Q: The target is a nonribosomal peptide synthetase from Bacillales.

Target sequence: MQFSKIKKRYESFLCKKLQGRVKLYATTYRKAHDNPASIWLTLDKQKILNADDLSFIVPRNILYAQLKEQHTLKPIPYNRDFNVMLGSPERRALVDAYDLAEATLMDRGNFESFYLYEAIIHYTQFPIEESLLSENVLIQALSMFDYRIGKRRLQNLNIDRAHPTIQQFYQIRCEAEGI

Starting minibinder sequence: MRKLTPAERMRLYPEAKRLFLLARDSSDPSKVSFSEARRYASDVFPGEEGDRIFRAAARDRGVKEDR

In silico complex, binder last:
């Protein structure tokens, strides 16, 4: 699906107070494999959510390297049978460190463009109730700006323990609505 | 093969990235290629949808797509 269609559809779901104030942007891919993708949202021209691949990948790689050094993790022993490599304890330990590095960045509100892109597609294609109750941080955050979620529903939400991105979007929506 | 949902693609994307650890962090990286990693994942990431997920996972992770 072309980004221009995704942008139009996403922005059509914004509540009246945020219409024209919240905007979705992306950089398009080029042929080169090393070109990063970036997707972001602005409120009144200021970034409120940034899913820039370099801003995620670089610190993720730094943290992953630190975890490998801290735990003295070894390379995966090569084997011509890749099932042996996939099942190795060395791979398990590397995967655990890699996953921890990614989880650490996502918990801080740092995301790859792939996840924001797919979260927007899901949000625009599925019932709003599924997005509002989603365990996915980005999907739930996007639902906070949705015109189908009214003031009374917003006031009854408990987001005290929600991810910081959800809390931020909730606060933006409440301020816009005067609640 | 059917089209994947956004939720399915978001679940499979980290799996594709983990498969590239075989190429990046093996004792002999010269013997692990994108094509070989893709082949091992073909049952999980079949067809055109799988290819798109693999290309997204591979582009900025130091594993080149073989042609």
């Amino acid at each position: 699906m072309q980004f221009s269609k995704i942008k139009k559809r996403y922005e059509s779901f914004l509540c009246k107070k945020l219409q024209g104030r919240v905007k979705l942007y992306a950089t398009t891919y080029r042929k080169a494999h090393d070109n990063p993708a970036s997707i972001w949202l602005t409120l009144d021209k200021q970034k409120i959510l940034n899913a820039d691949d370099l801003s995620f990948i670089v610190p993720r790689n730094i943290l992953y390297a630190q975890l490998k050094e801290q735990h003295t993790l070894k390379p995966i022993p090569y084997n011509r049978d890749f099932n042996v490599m996939l099942g190795s304890p060395e791979r398990r330990a590397l995967v655990d460190a890699y996953d921890l590095a990614e989880a650490t960045l996502m918990d801080r509100g740092n995301f790859e463009s792939f996840y924001l892109y797919e979260a927007i597609i899901h949000y625009t294609q599925f019932p709003i109730e599924e997005s509002l109750l989603s365990e996915n941080v980005l999907i739930q955050a996007l639902s906070m700006f949705d015109y189908r979620i009214g003031k009374r529903r917003l006031q009854n939400l408990n987001i005290d323990r929600a991810h910081p991105t959800i809390q931020q979007f909730y606060q933006i929506r409440c301020e816009a609505e005067g609640i | 093969m059917r089209k994947l949902t956004p939720a399915e693609r978001m679940r499979l994307y980290p799996e594709a990235k983990r498969l590239f650890l075989l190429a990046r962090d093996s004792s002999d990286p010269s013997k692990v290629s994108f094509s070989e990693a893709r082949r091992y994942a073909s049952d999980v990431f079949p067809g055109e949808e799988g290819d798109r997920i693999f290309r997204a996972a591979a582009r900025d992770r130091g594993v080149k797509e073989d042609r």

A: All structures and outcomes here are computed predictions, and none has been measured in an experiment.

Q: What happens when binder arginine 9, in helix 1, changes to lysine?

A: The calculation sees little difference, so the start remains the running best. Either positive side chain lies against target Phe114 and forms a salt bridge with target Glu118.

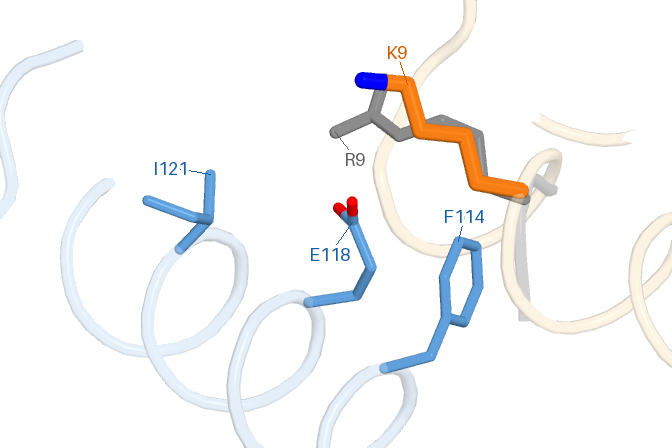
Binder arginine 9 to lysine near target Phe114, Glu118 and Ile121, with the old side chain gray, the new one orange and target residues blue. The close-ups each come from a single predicted structure, whose polar contacts are dashed; the text goes by what most predictions agree on, which may be fewer bonds.

Q: And lysine 17 to glutamate, in the same helix?

A: This is predicted to weaken binding greatly. Binder Lys17 touches target Tyr98 and pairs with target Glu102 and Glu112, despite target Arg60 nearby. The variant cannot be placed reliably, probably because attraction to those glutamates becomes repulsion.

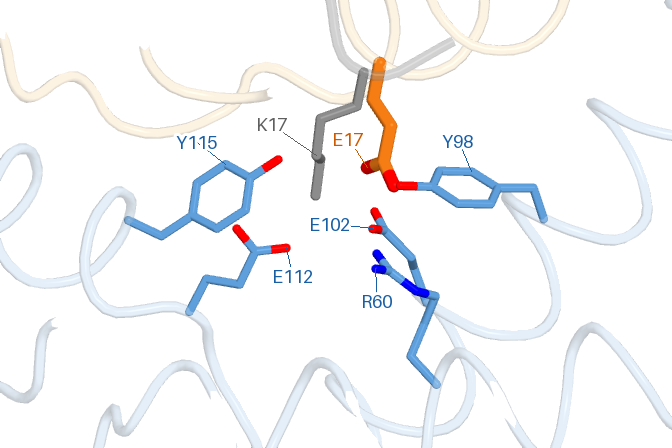
Binder lysine 17 to glutamate, laid onto the earlier pose near target Arg60, Tyr98, Glu102 and Glu112.

Q: What about aspartate 28 to leucine, in the binder's loop?

A: It underperforms in silico. Leucine keeps the contact with target Tyr78, but the pose shifts: binder Lys31 leaves that ring and binder Leu22 leaves target Ile76. Aspartate may help shape the loop.

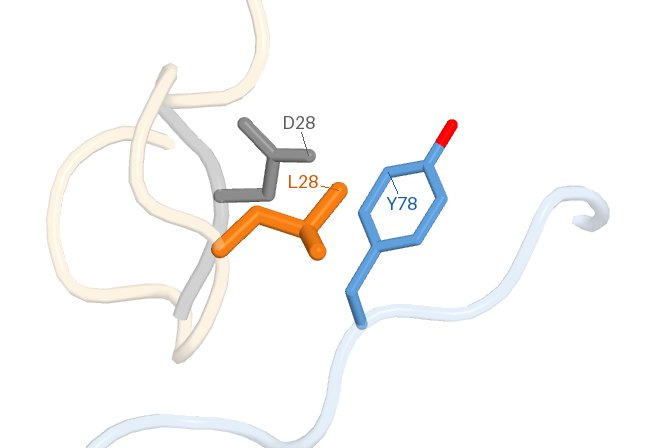
Binder aspartate 28 to leucine beside target Tyr78.

Q: How does alanine 37 to leucine fare, in helix 2?

A: It outperforms the start in silico and becomes the running best. Binder Ala37 has no steady target contact, whereas leucine reaches target Phe82. The added hydrophobic packing seems to outweigh binder Leu22 losing target Ile76.

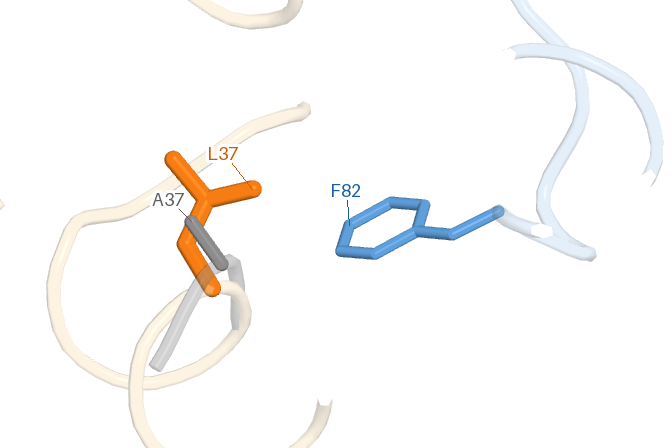
Binder alanine 37 to leucine beside target Phe82.

Q: With Leu37 carried forward, what does aspartate 51 to alanine do in helix 3?

A: Predicted binding stays about level, and the change is not kept. Neither residue steadily touches the target, though binder Asp60 loses contact with target Ile57.

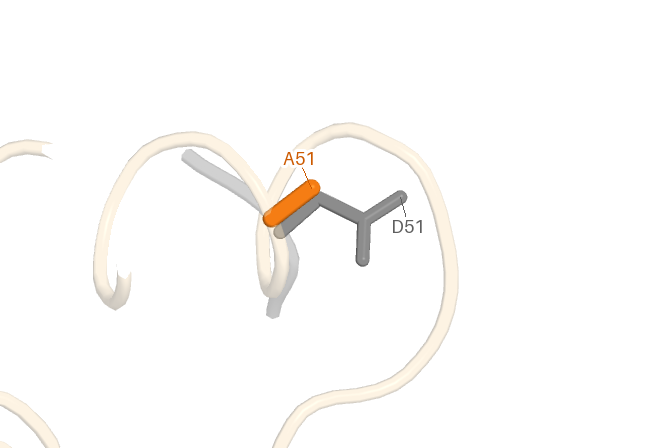
Binder aspartate 51 to alanine, with no target residue close enough to draw.

Q: And arginine 24 to proline, in helix 1?

A: The variant roughly ties with the running best in silico. Proline makes no steady contact but removes a positive charge near target Arg60, which now pairs with binder Asp60. Among other shifts, binder Ser26 loses target Ile76 and binder Arg61 loses target Glu112.

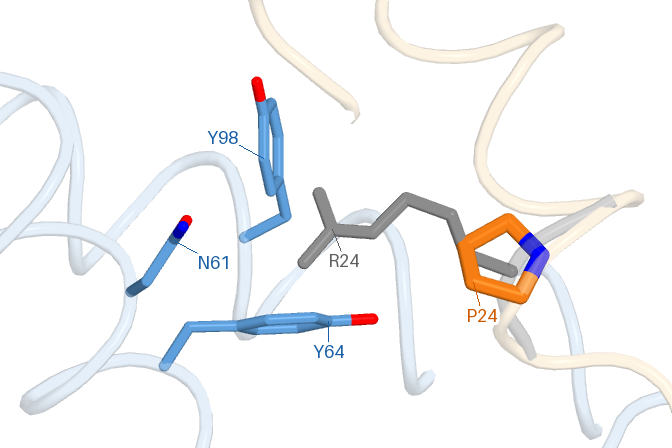
Binder arginine 24 to proline near target Asn61, Tyr64 and Tyr98.

Q: What comes of tyrosine 13 to isoleucine, also in helix 1?

A: The calculation disfavors it. Binder Tyr13 hydrogen-bonds to target Glu112 and rests against target Phe114 and Tyr115. Isoleucine retains only Phe114, suggesting that the ring's reach and its hydroxyl suit this site.

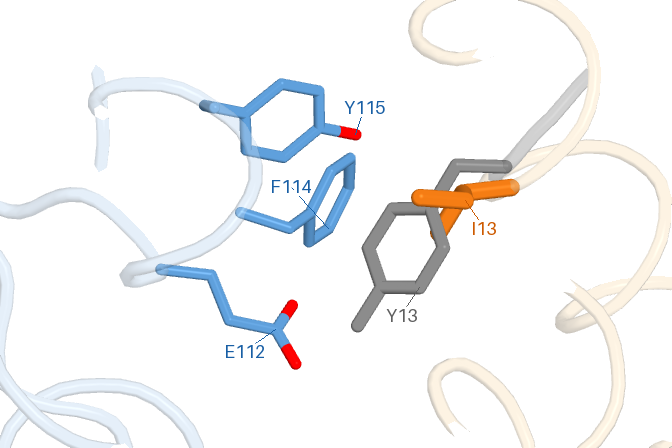
Binder tyrosine 13 to isoleucine near target Glu112, Phe114 and Tyr115.

Q: How about alanine 56 to arginine, in helix 3?

A: It is neither favored nor disfavored by the calculation. Arginine still touches target Phe114 and adds a salt bridge to target Asp53 and a hydrogen bond to target Ser113. Losses elsewhere, including binder Arg61's bridge to target Glu112, may offset these.

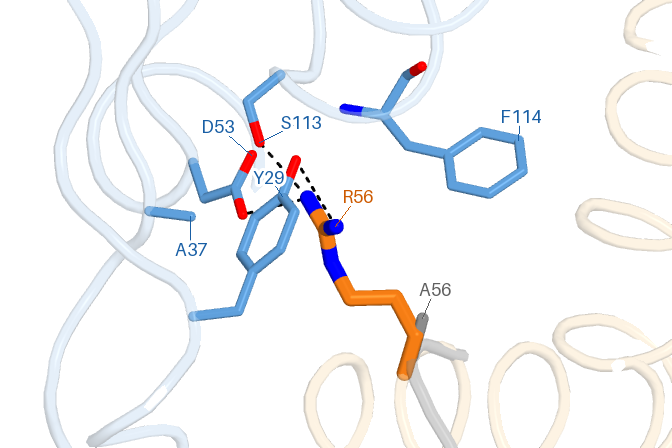
Binder alanine 56 to arginine near target Asp53, Ser113 and Phe114.

Q: And arginine 52 to methionine, a turn earlier?

A: The prediction hardly moves. Binder Arg52 only grazes target Asn35, while methionine leans on target Asp34, a charged partner that probably offers a hydrophobic side chain little.

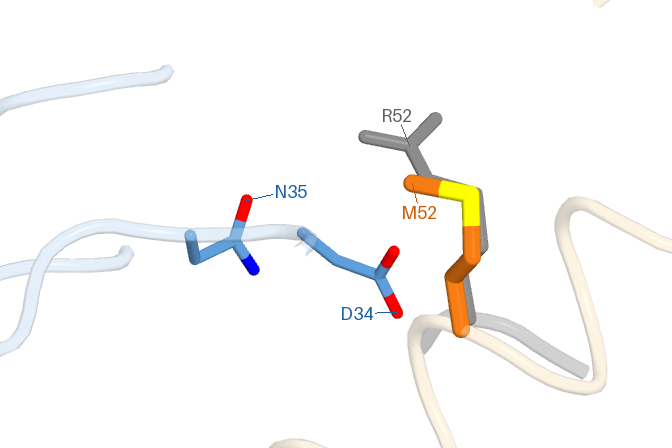
Binder arginine 52 to methionine near target Asp34 and Asn35.

Q: What if leucine 37 changes to tyrosine, in helix 2?

A: Binding is predicted to weaken, so leucine stays. Both touch target Phe82, and the contacts do not explain the difference. The larger, more polar ring may fit less well.

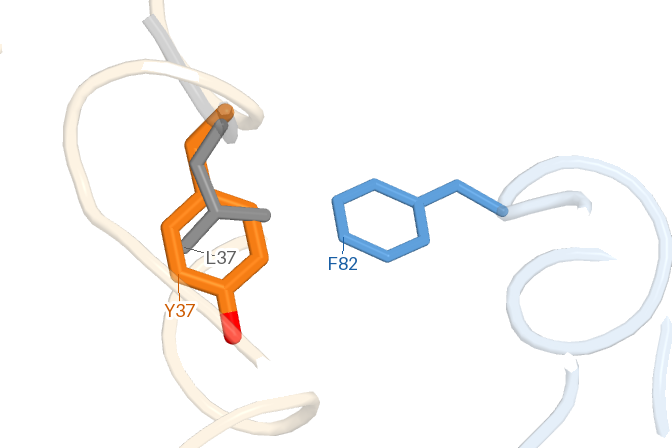
Binder leucine 37 to tyrosine beside target Phe82.

Q: And tyrosine 40 to valine, further along that helix?

A: It performs about equally in silico. Valine keeps target Phe82 but gives up target Leu86 and the hydrogen bond to target Asn83, so those contacts appear dispensable here.

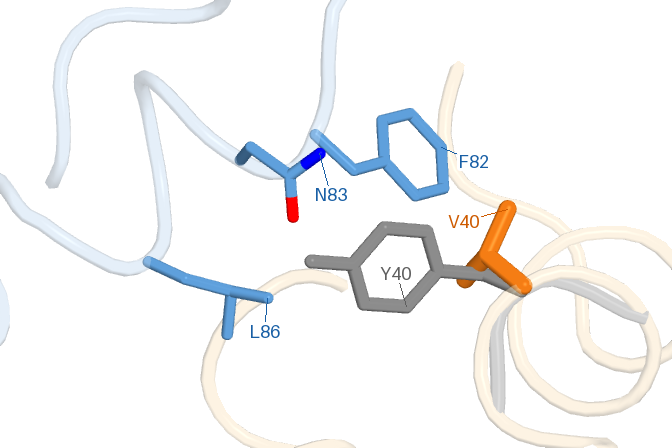
Binder tyrosine 40 to valine near target Phe82, Asn83 and Leu86.

Q: What does aspartate 25 to tryptophan do in the loop?

A: It is strongly disfavored by the calculation. Binder Asp25 hydrogen-bonds to target Tyr64, forms a salt bridge with target Lys68 and pairs backbone to backbone with target Ile76. With tryptophan these vanish, and the ring meets target Phe82 in a different pose.

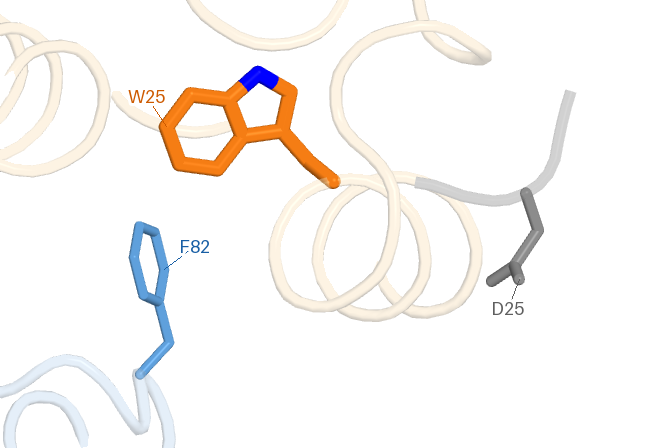
Binder aspartate 25 to tryptophan near target Phe82, with the old binder laid onto the new pose.

Q: How does serine 27 to aspartate compare, in the same loop?

A: Predicted binding is much the same. Both residues hydrogen-bond to the backbone of target Ile76 and Tyr78, and aspartate's added contact with target Pro77 brings no clear benefit.

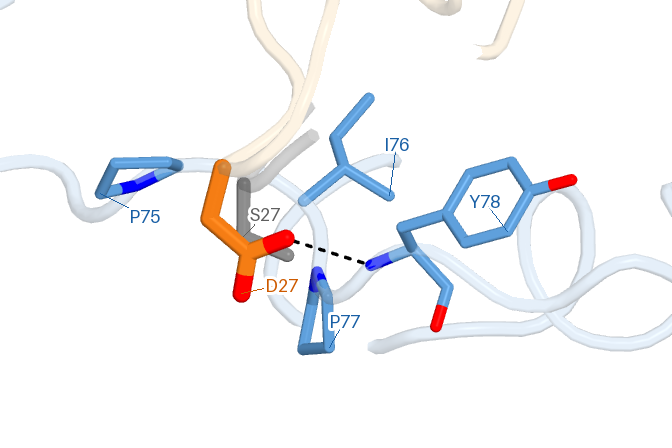
Binder serine 27 to aspartate near target Ile76, Pro77 and Tyr78.

Q: What about methionine 10 to arginine, in helix 1?

A: This comes out about even in silico. Arginine stays against target Glu118 and trades packing with target Tyr115 for a hydrogen bond to target His122. Binder Pro6 meanwhile loses target Glu118 and Ile121.

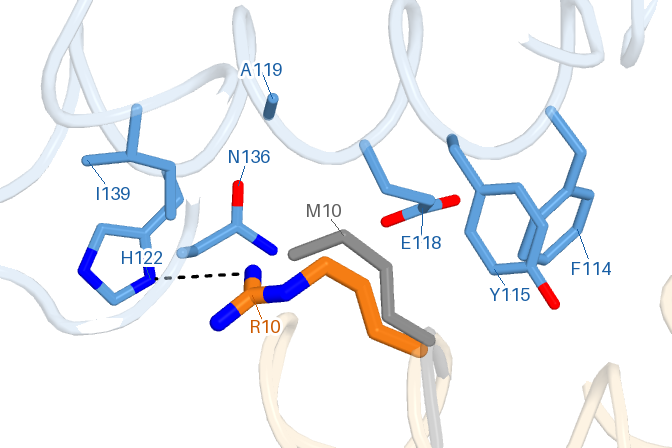
Binder methionine 10 to arginine near target Tyr115, Glu118 and His122.

Q: And lysine 31 to glycine, in the loop?

A: The calculation has no real preference. Lysine's packing against target Tyr78 gives way to a hydrogen bond from the binder backbone to that residue, which may compensate.

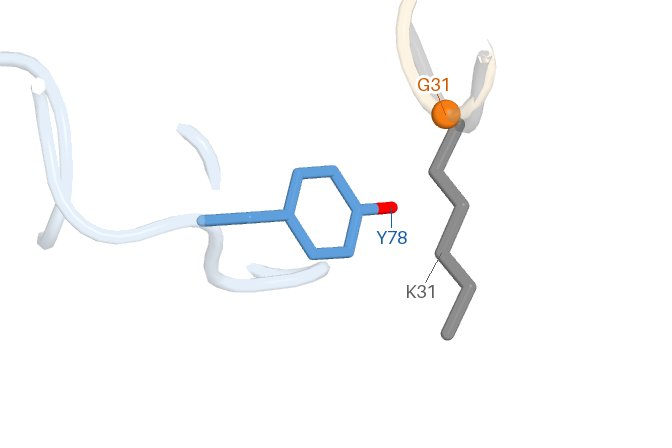
Binder lysine 31 to glycine beside target Tyr78.

Q: What happens with aspartate 25 to isoleucine?

A: It underperforms by a wide margin in silico. Isoleucine touches target Ile76, but the backbone bond and the links to target Tyr64 and Lys68 disappear, and the pose shifts. As with tryptophan, the loop seems to lose a polar anchor.

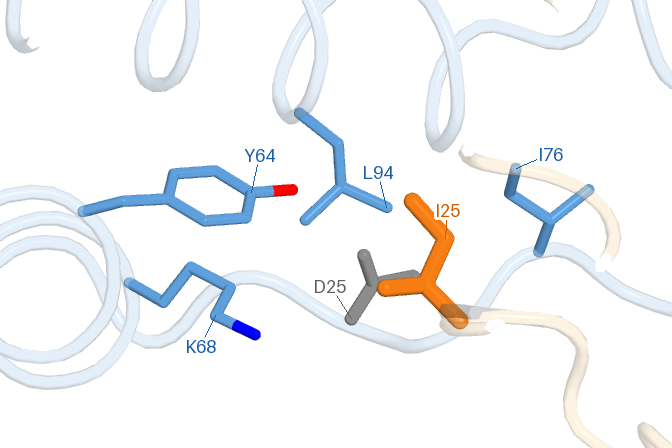
Binder aspartate 25 to isoleucine near target Tyr64, Lys68 and Ile76.

Q: And arginine 24 to valine, in helix 1?

A: This is predicted to strengthen binding and becomes the running best. Valine has no steady target contact, but the like charge beside target Arg60 is gone. Binder Asp60 pairs with that arginine, and binder Arg52 engages target Asn35 and Glu118. Relief of repulsion is a plausible cause. Proline offers the same relief without a gain, perhaps because it strains the helix.

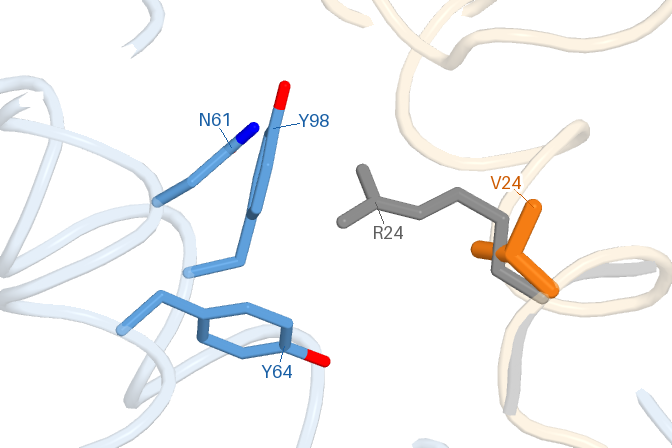
Binder arginine 24 to valine near target Asn61, Tyr64 and Tyr98.

Q: With Val24 and Leu37 in place, what does alanine 56 to serine do in helix 3?

A: It leaves predicted binding about unchanged, so alanine stays. Serine keeps target Phe114 and hydrogen-bonds to target Asn35, but binder Arg52 loses its own bond to that residue, possibly an even exchange.

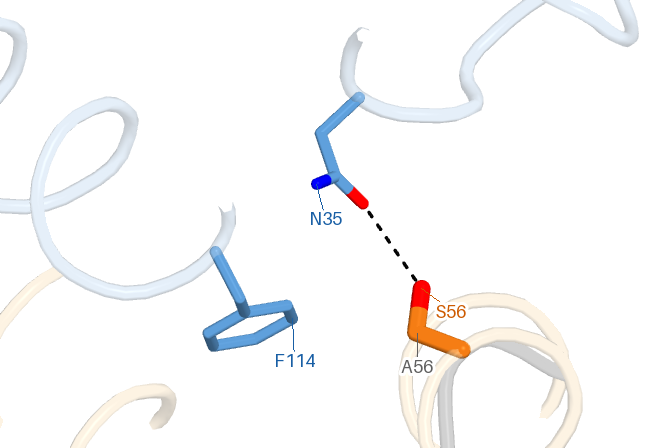
Binder alanine 56 to serine near target Asn35 and Phe114.

Q: Which design is best overall?

A: The one combining alanine 37 to leucine with arginine 24 to valine, which far outperforms the start in silico.

Its sequence: MRKLTPAERMRLYPEAKRLFLLAVDSSDPSKVSFSELRRYASDVFPGEEGDRIFRAAARDRGVKEDR

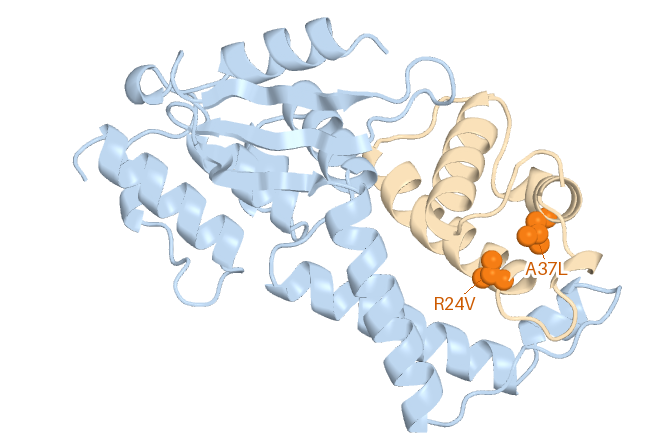
The whole final complex, with the target pale blue, the binder pale orange and side chains that differ from the start as orange spheres.

Q: What does this target want from a binder?

A: The predictions favor a positive residue at binder position 17, facing target Glu102 and Glu112, and aspartate at 25, linking target Tyr64 and Lys68. They also favor tyrosine at binder position 13 against target Glu112, Phe114 and Tyr115, and a medium-sized hydrophobic residue, leucine, at 37 against target Phe82. At binder position 24, near target Arg60, uncharged valine is preferred to arginine or proline.

The calculations argue most strongly against reversing the charge at binder position 17 or putting hydrophobic bulk at 25. They also disfavor isoleucine at 13, leucine at 28 and tyrosine at 37. Binder positions 9, 10, 27, 31, 40, 51, 52 and 56 tolerate the changes tried, and extra contacts there bring no clear predicted gain.